The target is endolysin.

Target sequence: MARVQFKQRESTDAIFVHCSATKPSQNVGVREIRQWHKEQGWLDVGYHFIIKRDGTVEAGRDEMAVGSHAKGYNHNSIGVCLVGGIDDKGKFDANFTPAQMQSLRSLLVTLLAKYEGAVLRAHHEVAPKACPSFDLKRWWEKNELVTSDRG

Starting binder sequence: QDIIFYADEFENMDPNDEKDIKTIKKYYRIIMAEIGLTSPLENLSPKEKLKYIRRFLLKVAEKQQ

The predicted pose of the binder on its target:
Amino acid sequence: MARVQFKQRESTDAIFVHCSATKPSQNVGVREIRQWHKEQGWLDVGYHFIIKRDGTVEAGRDEMAVGSHAKGYNHNSIGVCLVGGIDDKGKFDANFTPAQMQSLRSLLVTLLAKYEGAVLRAHHEVAPKACPSFDLKRWWEKNELVTSDRG
Amino acid sequence: QDIIFYADEFENMDPNDEKDIKTIKKYYRIIMAEIGLTSPLENLSPKEKLKYIRRFLLKVAEKQQ
Repeated sequence: MARVQFKQRESTDAIFVHCSATKPSQNVGVREIRQWHKEQGWLDVGYHFIIKRDGTVEAGRDEMAVGSHAKGYNHNSIGVCLVGGIDDKGKFDANFTPAQMQSLRSLLVTLLAKYEGAVLRAHHEVAPKACPSFDLKRWWEKNELVTSDRG
Repeated sequence: QDIIFYADEFENMDPNDEKDIKTIKKYYRIIMAEIGLTSPLENLSPKEKLKYIRRFLLKVAEKQQ
């Protein structure tokens, strides 16, 4: 009888942030992305976490499994996908909602604490793309473990 | 008795790479035997065989969940 398994990662050295390259008007979550990835030949959604436009964080592929989100880096990284990243004309645009960015911050705080030594990376650092469509390092410098954005 | 397929291997295969082509052919034949087809379909390219393998494994994974 045939069985399918996903290998567990032996290390987690990076957390990659991606975008889905979808428009603000598209109501997309893990269900839609999983279906799209299966149509492309993947056996499950390639990302471990998906952040919907309303800020909801959905679980994708099992967190400890090898993902399918960054060629050459899947064996030692977690993939986080922000839904969005293009405008209505199909051009790259960092149109993520405040709820999404708050959820991203909270998730990254948790993941970086959980995976000691892991570094935050954007997809465009390892691929010739604008994904996730904003300067992730600059954003994180302003938003990392600083507990309050209240003046 | 159980044949274990590791998803990451098949997700990352290149049907133009000779090492991967050999693996694709091997597992295609294994799957054909598993489903009771004894005559290989010799006219399928490695790319077409890989597509079939992925579709088969997707069905298996969906039944496991």

All structures and binding outcomes here are predictions from modelled interfaces, not measurements.

For p.Glu34Tyr, the first trial, predicted binding to the target is higher than for the starting design. Glu34, in the binder's second helix, hydrogen-bonds to the backbone of target Met1. Tyrosine instead bonds to the backbone of target Ala2 and lies against both residues. The ring plausibly helps by covering this largely nonpolar tip of the target, although contacts also shift elsewhere. This design becomes the current lead.

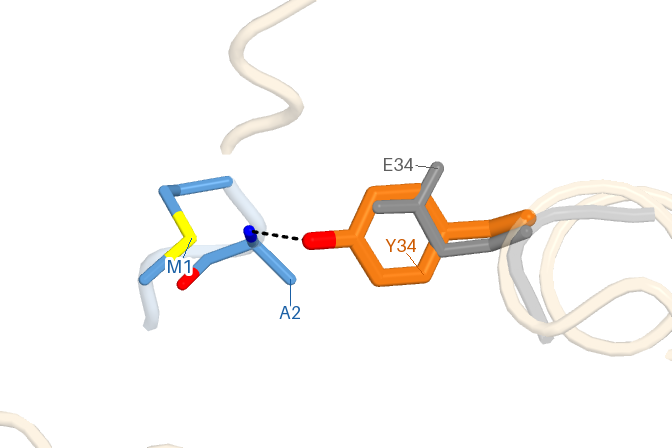
The p.Glu34Tyr replacement beside target Met1 and Ala2, with the old binder laid onto the new pose, the old side chain gray, the new one orange and target residues blue. The close-ups each come from a single predicted structure, whose polar contacts are dashed; some don't hold up in repeat predictions, and the text doesn't count them.

Versus the current lead, the design with p.Tyr6Asn and p.Asp20Glu is predicted to bind worse. On the binder's strand, Asn6 keeps the tyrosine's contacts with target Gln5 and Lys7 and adds a hydrogen bond to Gln5. Position 20, in the second helix, has no lasting target contact in either form. Binder Asp8 loses its hold on target Phe6 and Lys7, which may matter, but neither replacement can be singled out.

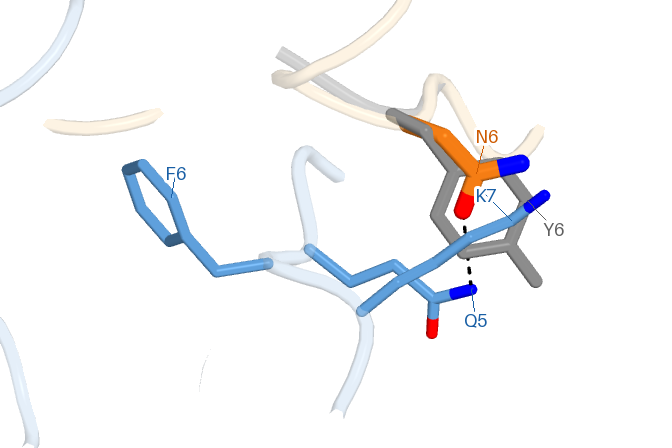
The p.Tyr6Asn replacement with target Gln5, Phe6 and Lys7.

If we introduce p.Glu11Leu and p.Arg54Leu, we see much looser predicted binding and no reliable placement of the binder. Glu11, in the binder's first helix, forms a salt bridge with target Arg61, bonds to the backbone of Leu43 and touches Trp42 and Ser68. Leucine cannot supply those polar bonds, a likely cost, though the change to binder Arg54, which rests on target Gly41, may contribute.

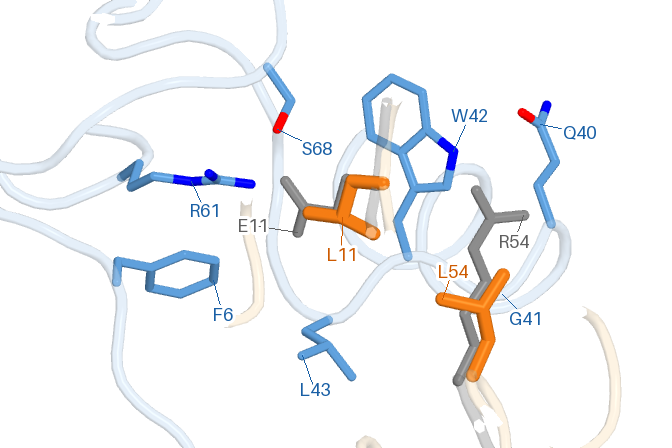
The p.Glu11Leu and p.Arg54Leu replacements with target Gly41, Trp42, Leu43 and Arg61.

The next trial combines p.Tyr6Asp, p.Glu11Asp and p.Leu58Gln, and the prediction is a loss of affinity. Binder Asp11 preserves the salt bridge with target Arg61 and adds a hydrogen bond to Ser68. Gln58, in the binder's third helix, exchanges contact with target Leu43 for bonds to the backbone of Lys38 and Trp42. Binder Asp6, however, leaves target Lys7 and only grazes Gln5, perhaps outweighing those additions.

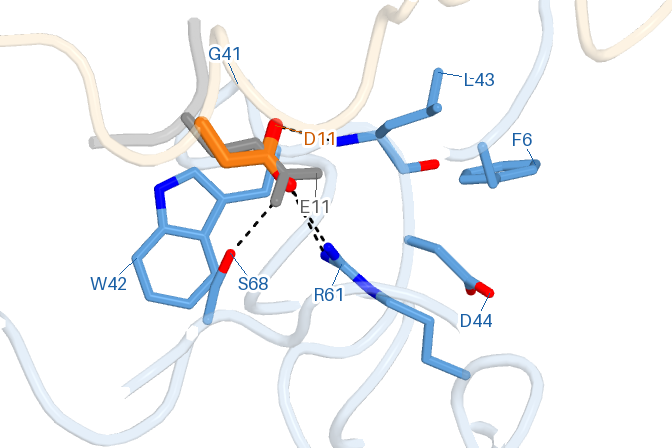
The p.Glu11Asp replacement with target Trp42, Leu43, Arg61 and Ser68.

The predicted outcome of p.Asp2Leu and p.Asn12Glu for engagement of the target is an improvement. On the binder's strand, Leu2 trades a hydrogen bond to the backbone of target Met1 for packing against Met1 and Arg3. In the loop after the first helix, Asn12 only skims the target, whereas Glu12 settles against target Ser68 and Lys71, with a backbone bond to Lys71 and a hydrogen bond to Asn74. Closer contact at either site could explain the gain, and both replacements enter the current lead.

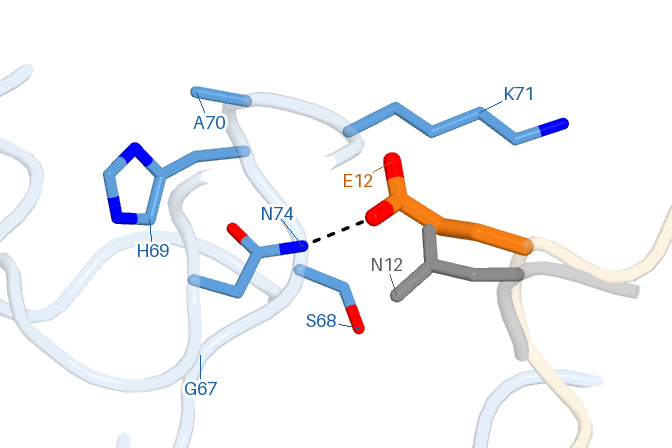
The p.Asn12Glu replacement with target Ser68, Lys71 and Asn74.

As a result of p.Asp8Val, p.Tyr34Ile and p.Gln64Asp, predicted affinity decreases sharply, and no dependable complex emerges. In the current lead, binder Asp8, Tyr34 and Gln64 hydrogen-bond to the target backbone at Lys7, Ala2 and Val4, respectively. Valine and isoleucine have no polar side-chain groups, and aspartate lacks glutamine's amide donor, so the variant may give up several anchors at once.

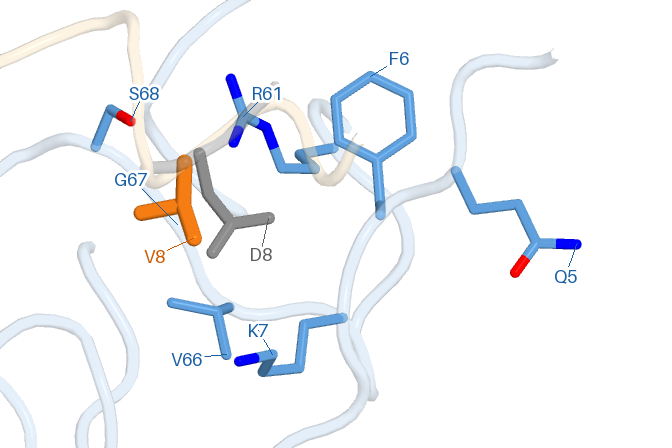
The p.Asp8Val replacement with target Phe6, Lys7 and Val66.

For p.Ile4Arg, p.Tyr34Ala and p.Leu57Tyr, predicted binding is about steady, and the current lead stays. Binder Arg4 makes only glancing contact where isoleucine rests on target Gln5, and Ala34 no longer reaches the target. Tyr57, in the binder's third helix, stays on target Val4 and adds a bond to the backbone of Gly41. Gains and losses may cancel, and Tyr34 appears dispensable in this combination.

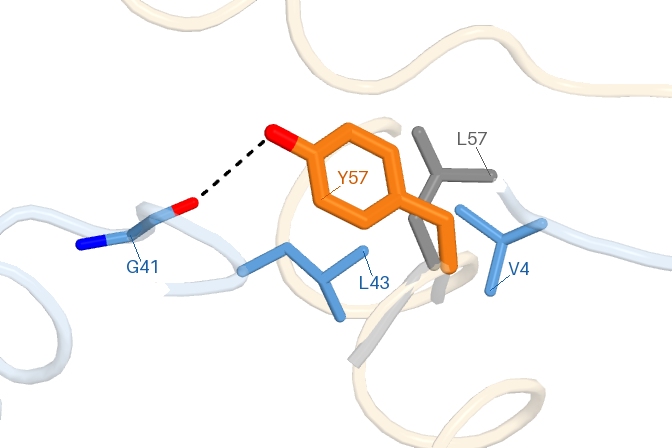
The p.Leu57Tyr replacement with target Val4, Gly41 and Leu43.

Versus the current lead, p.Phe5Ser with p.Leu57Phe is predicted to bind far worse, leaving the binding mode uncertain. Binder Phe5 pairs through its backbone with target Arg3 and Gln5 and packs against Ala2 and Val4, the latter also touched by binder Leu57. Small, polar serine may leave this nonpolar patch poorly filled, but the new ring at position 57 is not tested separately.

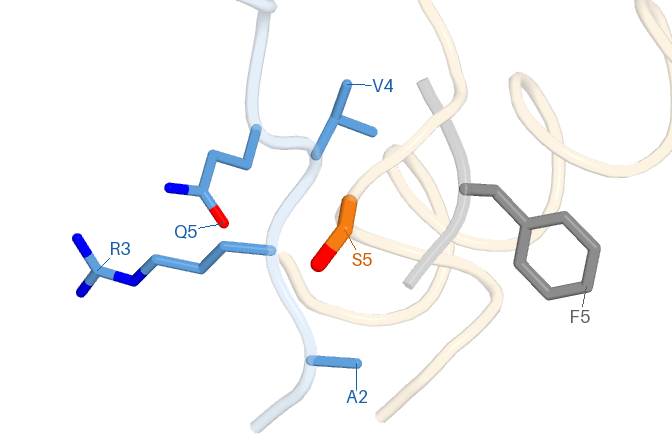
The p.Phe5Ser replacement with target Ala2, Arg3, Val4 and Gln5.

If we introduce p.Arg54Gln, p.Val60Thr and p.Ala61Thr, all in the binder's third helix, the model gives looser binding. Gln54 still meets target Gly41, but Thr60 loses valine's contact with target Arg3, and Thr61 only brushes target Val4 and Leu43, where alanine sits against Leu43. Hydroxyl groups may suit this mostly hydrophobic surface poorly.

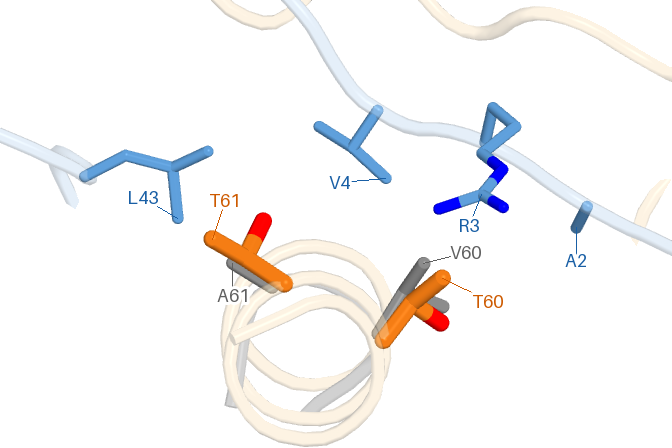
The p.Val60Thr and p.Ala61Thr replacements with target Ala2, Arg3, Val4 and Leu43.

The following trial tests p.Glu11Arg alone and predicts a large loss of affinity, with no trustworthy pose. Binder Glu11 in the current lead bonds to target Trp42, Leu43 and Ser68 and pairs with Arg61. Arginine would bring a bulkier, positive group up to that target arginine. This isolated replacement suggests that the site needs a compact acidic partner.

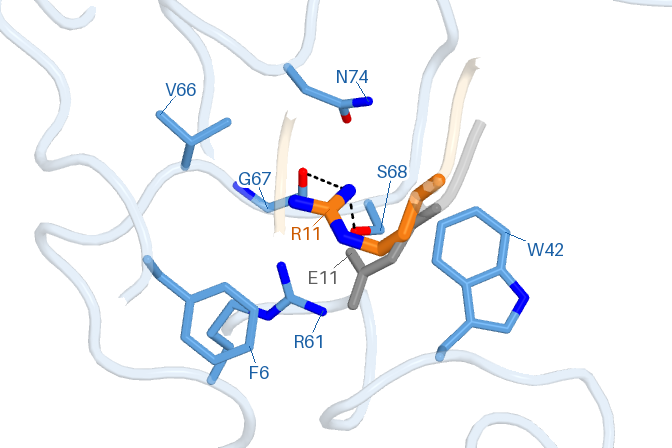
The p.Glu11Arg replacement with target Trp42, Arg61 and Ser68.

The predicted outcome of p.Leu57Glu and p.Ala61Leu is a large loss, and the binder cannot be placed with confidence. Binder Leu57 and Ala61 ordinarily lie against target Val4 and Leu43, respectively. A charge beside the valine, or extra bulk where alanine fits, could each disturb the seating of the third helix.

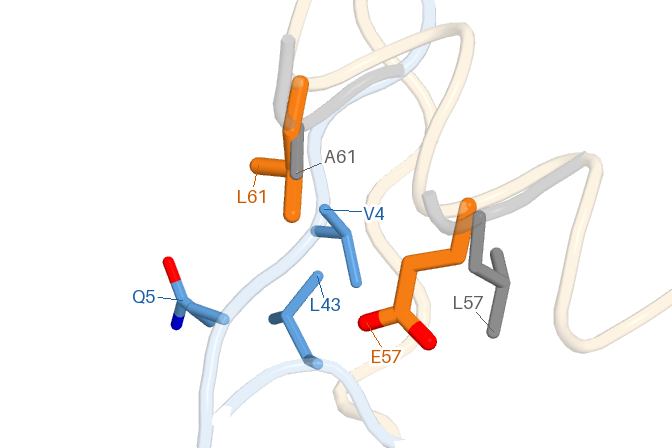
The p.Ala61Leu and p.Leu57Glu replacements near target Val4 and Leu43, with the variant laid onto the earlier design's pose.

As a result of p.Phe5Val and p.Glu11Thr, predicted affinity falls steeply, again without a credible complex. Threonine cannot reproduce the salt bridge from binder Glu11 to target Arg61, while valine offers less surface than binder Phe5 to target Ala2 and Val4. The missing charge fits the earlier results at position 11, although both replacements may count.

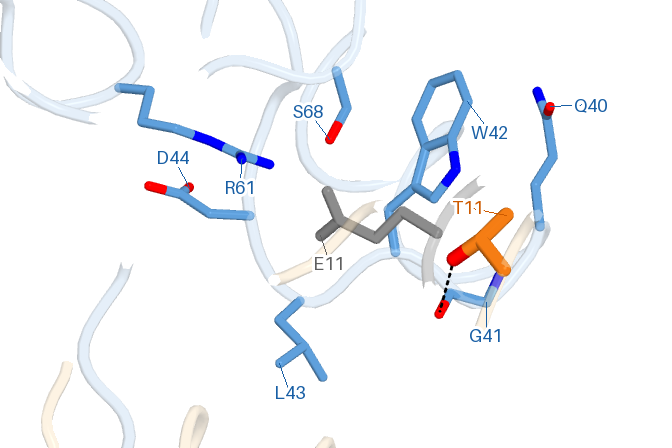
The p.Glu11Thr replacement with target Trp42, Leu43, Arg61 and Ser68.

For p.Asp8Met, predicted binding is lower. In the binder's first helix, methionine keeps the aspartate's contacts with target Phe6, Lys7 and Val66 but loses the hydrogen bond to the Lys7 backbone. Neighbouring binder Glu9 also stops packing against Lys7. Since only one residue changes, the result suggests that filling this space is insufficient without the aspartate's polar group.

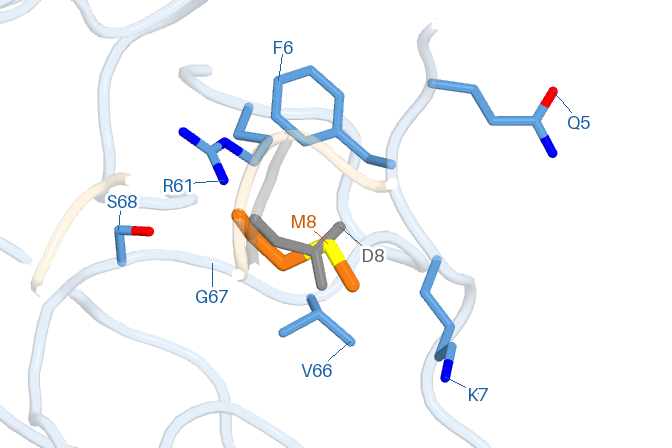
The p.Asp8Met replacement with target Phe6, Lys7 and Val66.

Versus the current lead, the design with p.Leu2Glu and p.Tyr6Asp is expected to bind worse. Binder Glu2 gains a salt bridge with target Arg3 but abandons Met1, and Asp6 bonds to target Gln5 but leaves Lys7. Binder Asp8 gains a salt bridge with Lys7 while losing its bond to that residue's backbone. The new charge pairs, probably exposed to water, appear not to repay what is lost.

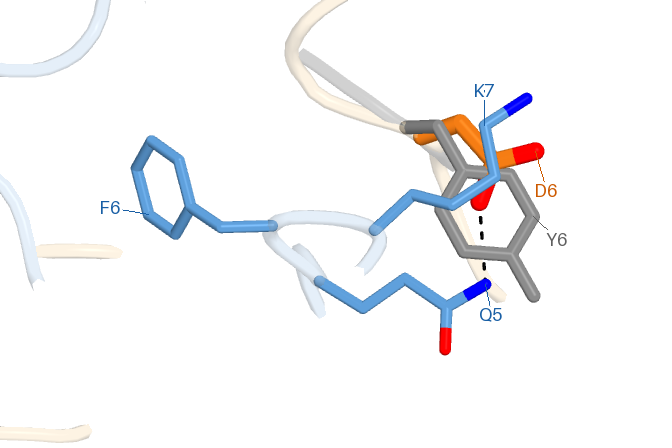
The p.Tyr6Asp replacement with target Gln5, Phe6 and Lys7.

If we introduce p.Ile3Leu and p.Asp8Ser, we see looser binding in the prediction. Binder Leu3 maintains the strand's backbone pairing with target Met1 and Arg3 and adds contact with Ala2. Ser8 retains only target Val66, giving up Phe6 and Lys7 along with the hydrogen bond. Position 8 is the likelier cause, in keeping with the methionine trial.

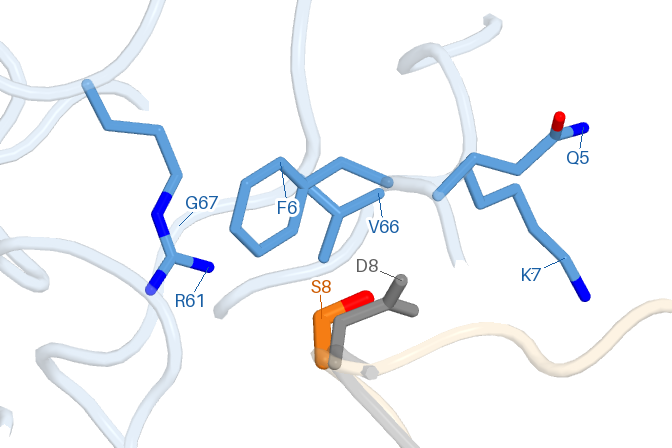
The p.Asp8Ser replacement with target Phe6, Lys7 and Val66.

Another trial brings together p.Leu2Ile, p.Ile4Gln and p.Glu11Arg, and the prediction is a severe loss of affinity with no well-defined pose. The strand replacements alter binder residues that cover target Met1, Arg3 and Gln5. Because placing arginine opposite target Arg61 has the same effect by itself, little can be learned about them here.

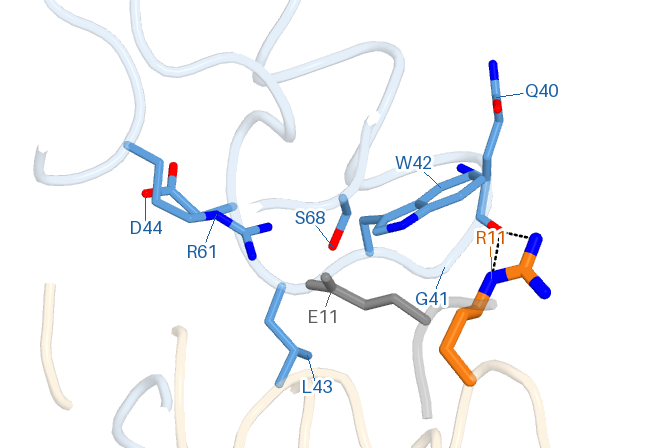
The p.Glu11Arg replacement with target Trp42, Leu43, Asp44 and Arg61.

The computed outcome of p.Phe5Leu and p.Glu12Met for engagement of the target is an improvement. Binder Leu5 keeps the backbone pairing with target Arg3 and Gln5 but loses the ring's contacts with Ala2 and Val4, so those contacts are not essential. Binder Met12 gives up the bond to target Asn74, keeps its hold on Ser68 and Lys71, and extends to Trp42, His69 and Ala70. This broader fit of a flexible, nonpolar side chain plausibly drives the gain, though it is not isolated. Both replacements join the current lead.

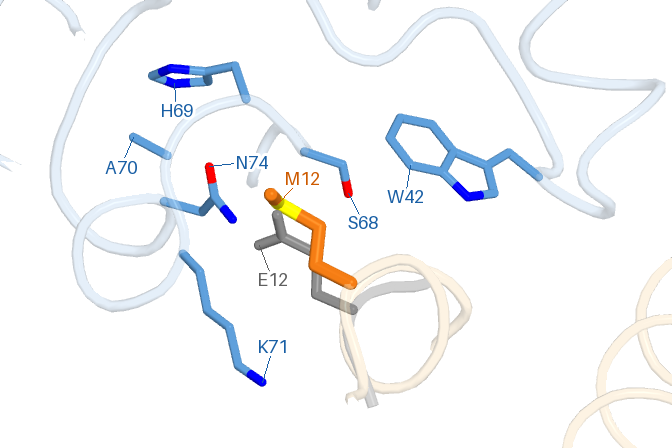
The p.Glu12Met replacement with target Trp42, Ser68, His69, Ala70 and Lys71.

As a result of p.Glu9Asp, p.Glu11Asn and p.Leu58Tyr, predicted affinity decreases greatly. Binder Asp9 keeps the salt bridge with target Lys7 but no longer packs against it, and Tyr58 adds bonds to the backbone of target Lys38 and Trp42. Binder Asn11 still meets target Trp42 and Ser68, yet loses the Arg61 salt bridge and the bonds to the Trp42 and Leu43 backbone. Removal of the charge at position 11 is again the most consistent explanation.

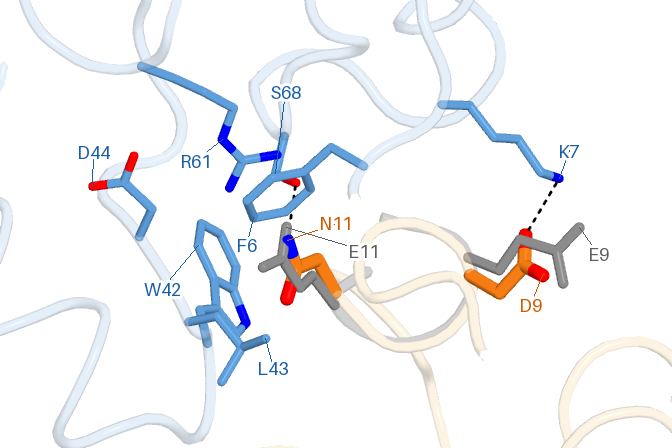
The p.Glu11Asn and p.Glu9Asp replacements with target Lys7, Trp42, Arg61 and Ser68.

For p.Tyr6Asn, p.Leu57Ile and p.Leu58Gln, predicted binding is higher, and all are carried forward. Binder Asn6 hydrogen-bonds to target Gln5 while remaining against Lys7, and binder Asp8 gains a salt bridge with Lys7. Ile57 touches target Leu43 as well as Val4, perhaps freeing Gln58 to leave Leu43 and bond to the backbone of target Lys38 and Trp42. Asn6 and Gln58 each appear earlier in weaker designs, so their value may depend on the accompanying residues.

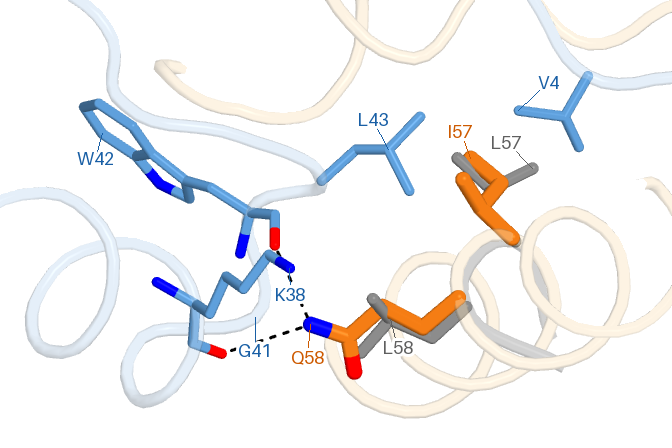
The p.Leu58Gln and p.Leu57Ile replacements with target Val4, Lys38, Gly41, Trp42 and Leu43.

This design is the best overall, with a confidently modelled interface and far stronger predicted binding than the start. It carries p.Asp2Leu, p.Phe5Leu, p.Tyr6Asn, p.Asn12Met, p.Glu34Tyr, p.Leu57Ile and p.Leu58Gln.

Final binder sequence: QLIILNADEFEMMDPNDEKDIKTIKKYYRIIMAYIGLTSPLENLSPKEKLKYIRRFIQKVAEKQQ

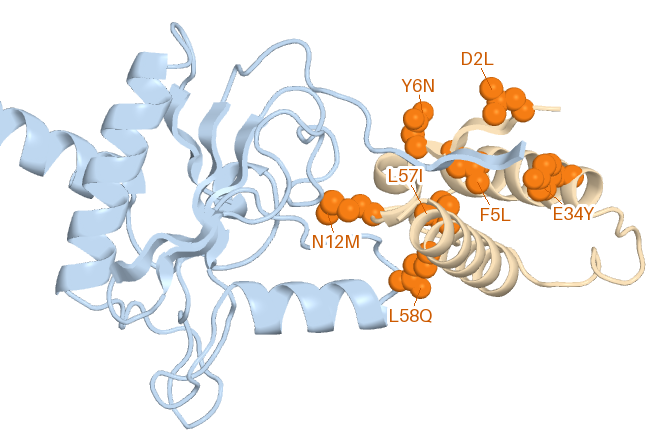
The whole final complex, with the target pale blue, the binder pale orange and side chains that differ from the start shown as orange spheres.

The predictions favor a binder whose strand pairs with the target backbone from Met1 to Gln5, with leucine at binder positions 2 and 5 and tyrosine at 34 covering target Met1 and Ala2. The clearest preferences lie in the first helix: glutamate at 11 facing target Arg61, and aspartate at 8 engaging target Lys7. Methionine at 12 suits the surface between target Trp42 and Lys71. On the third helix, compact nonpolar residues at 57, 60 and 61 fit target Val4 and Leu43, while amides at 58 and 6 can supply hydrogen bonds in the right combination.

The predictions argue most strongly against removing or reversing the negative charge at binder position 11, and also against replacing Asp8. With less certainty, because the replacements come in groups, they disfavor serine or valine at 5, aspartate at 6, a charge at 57, threonine at 60 and larger side chains at 61.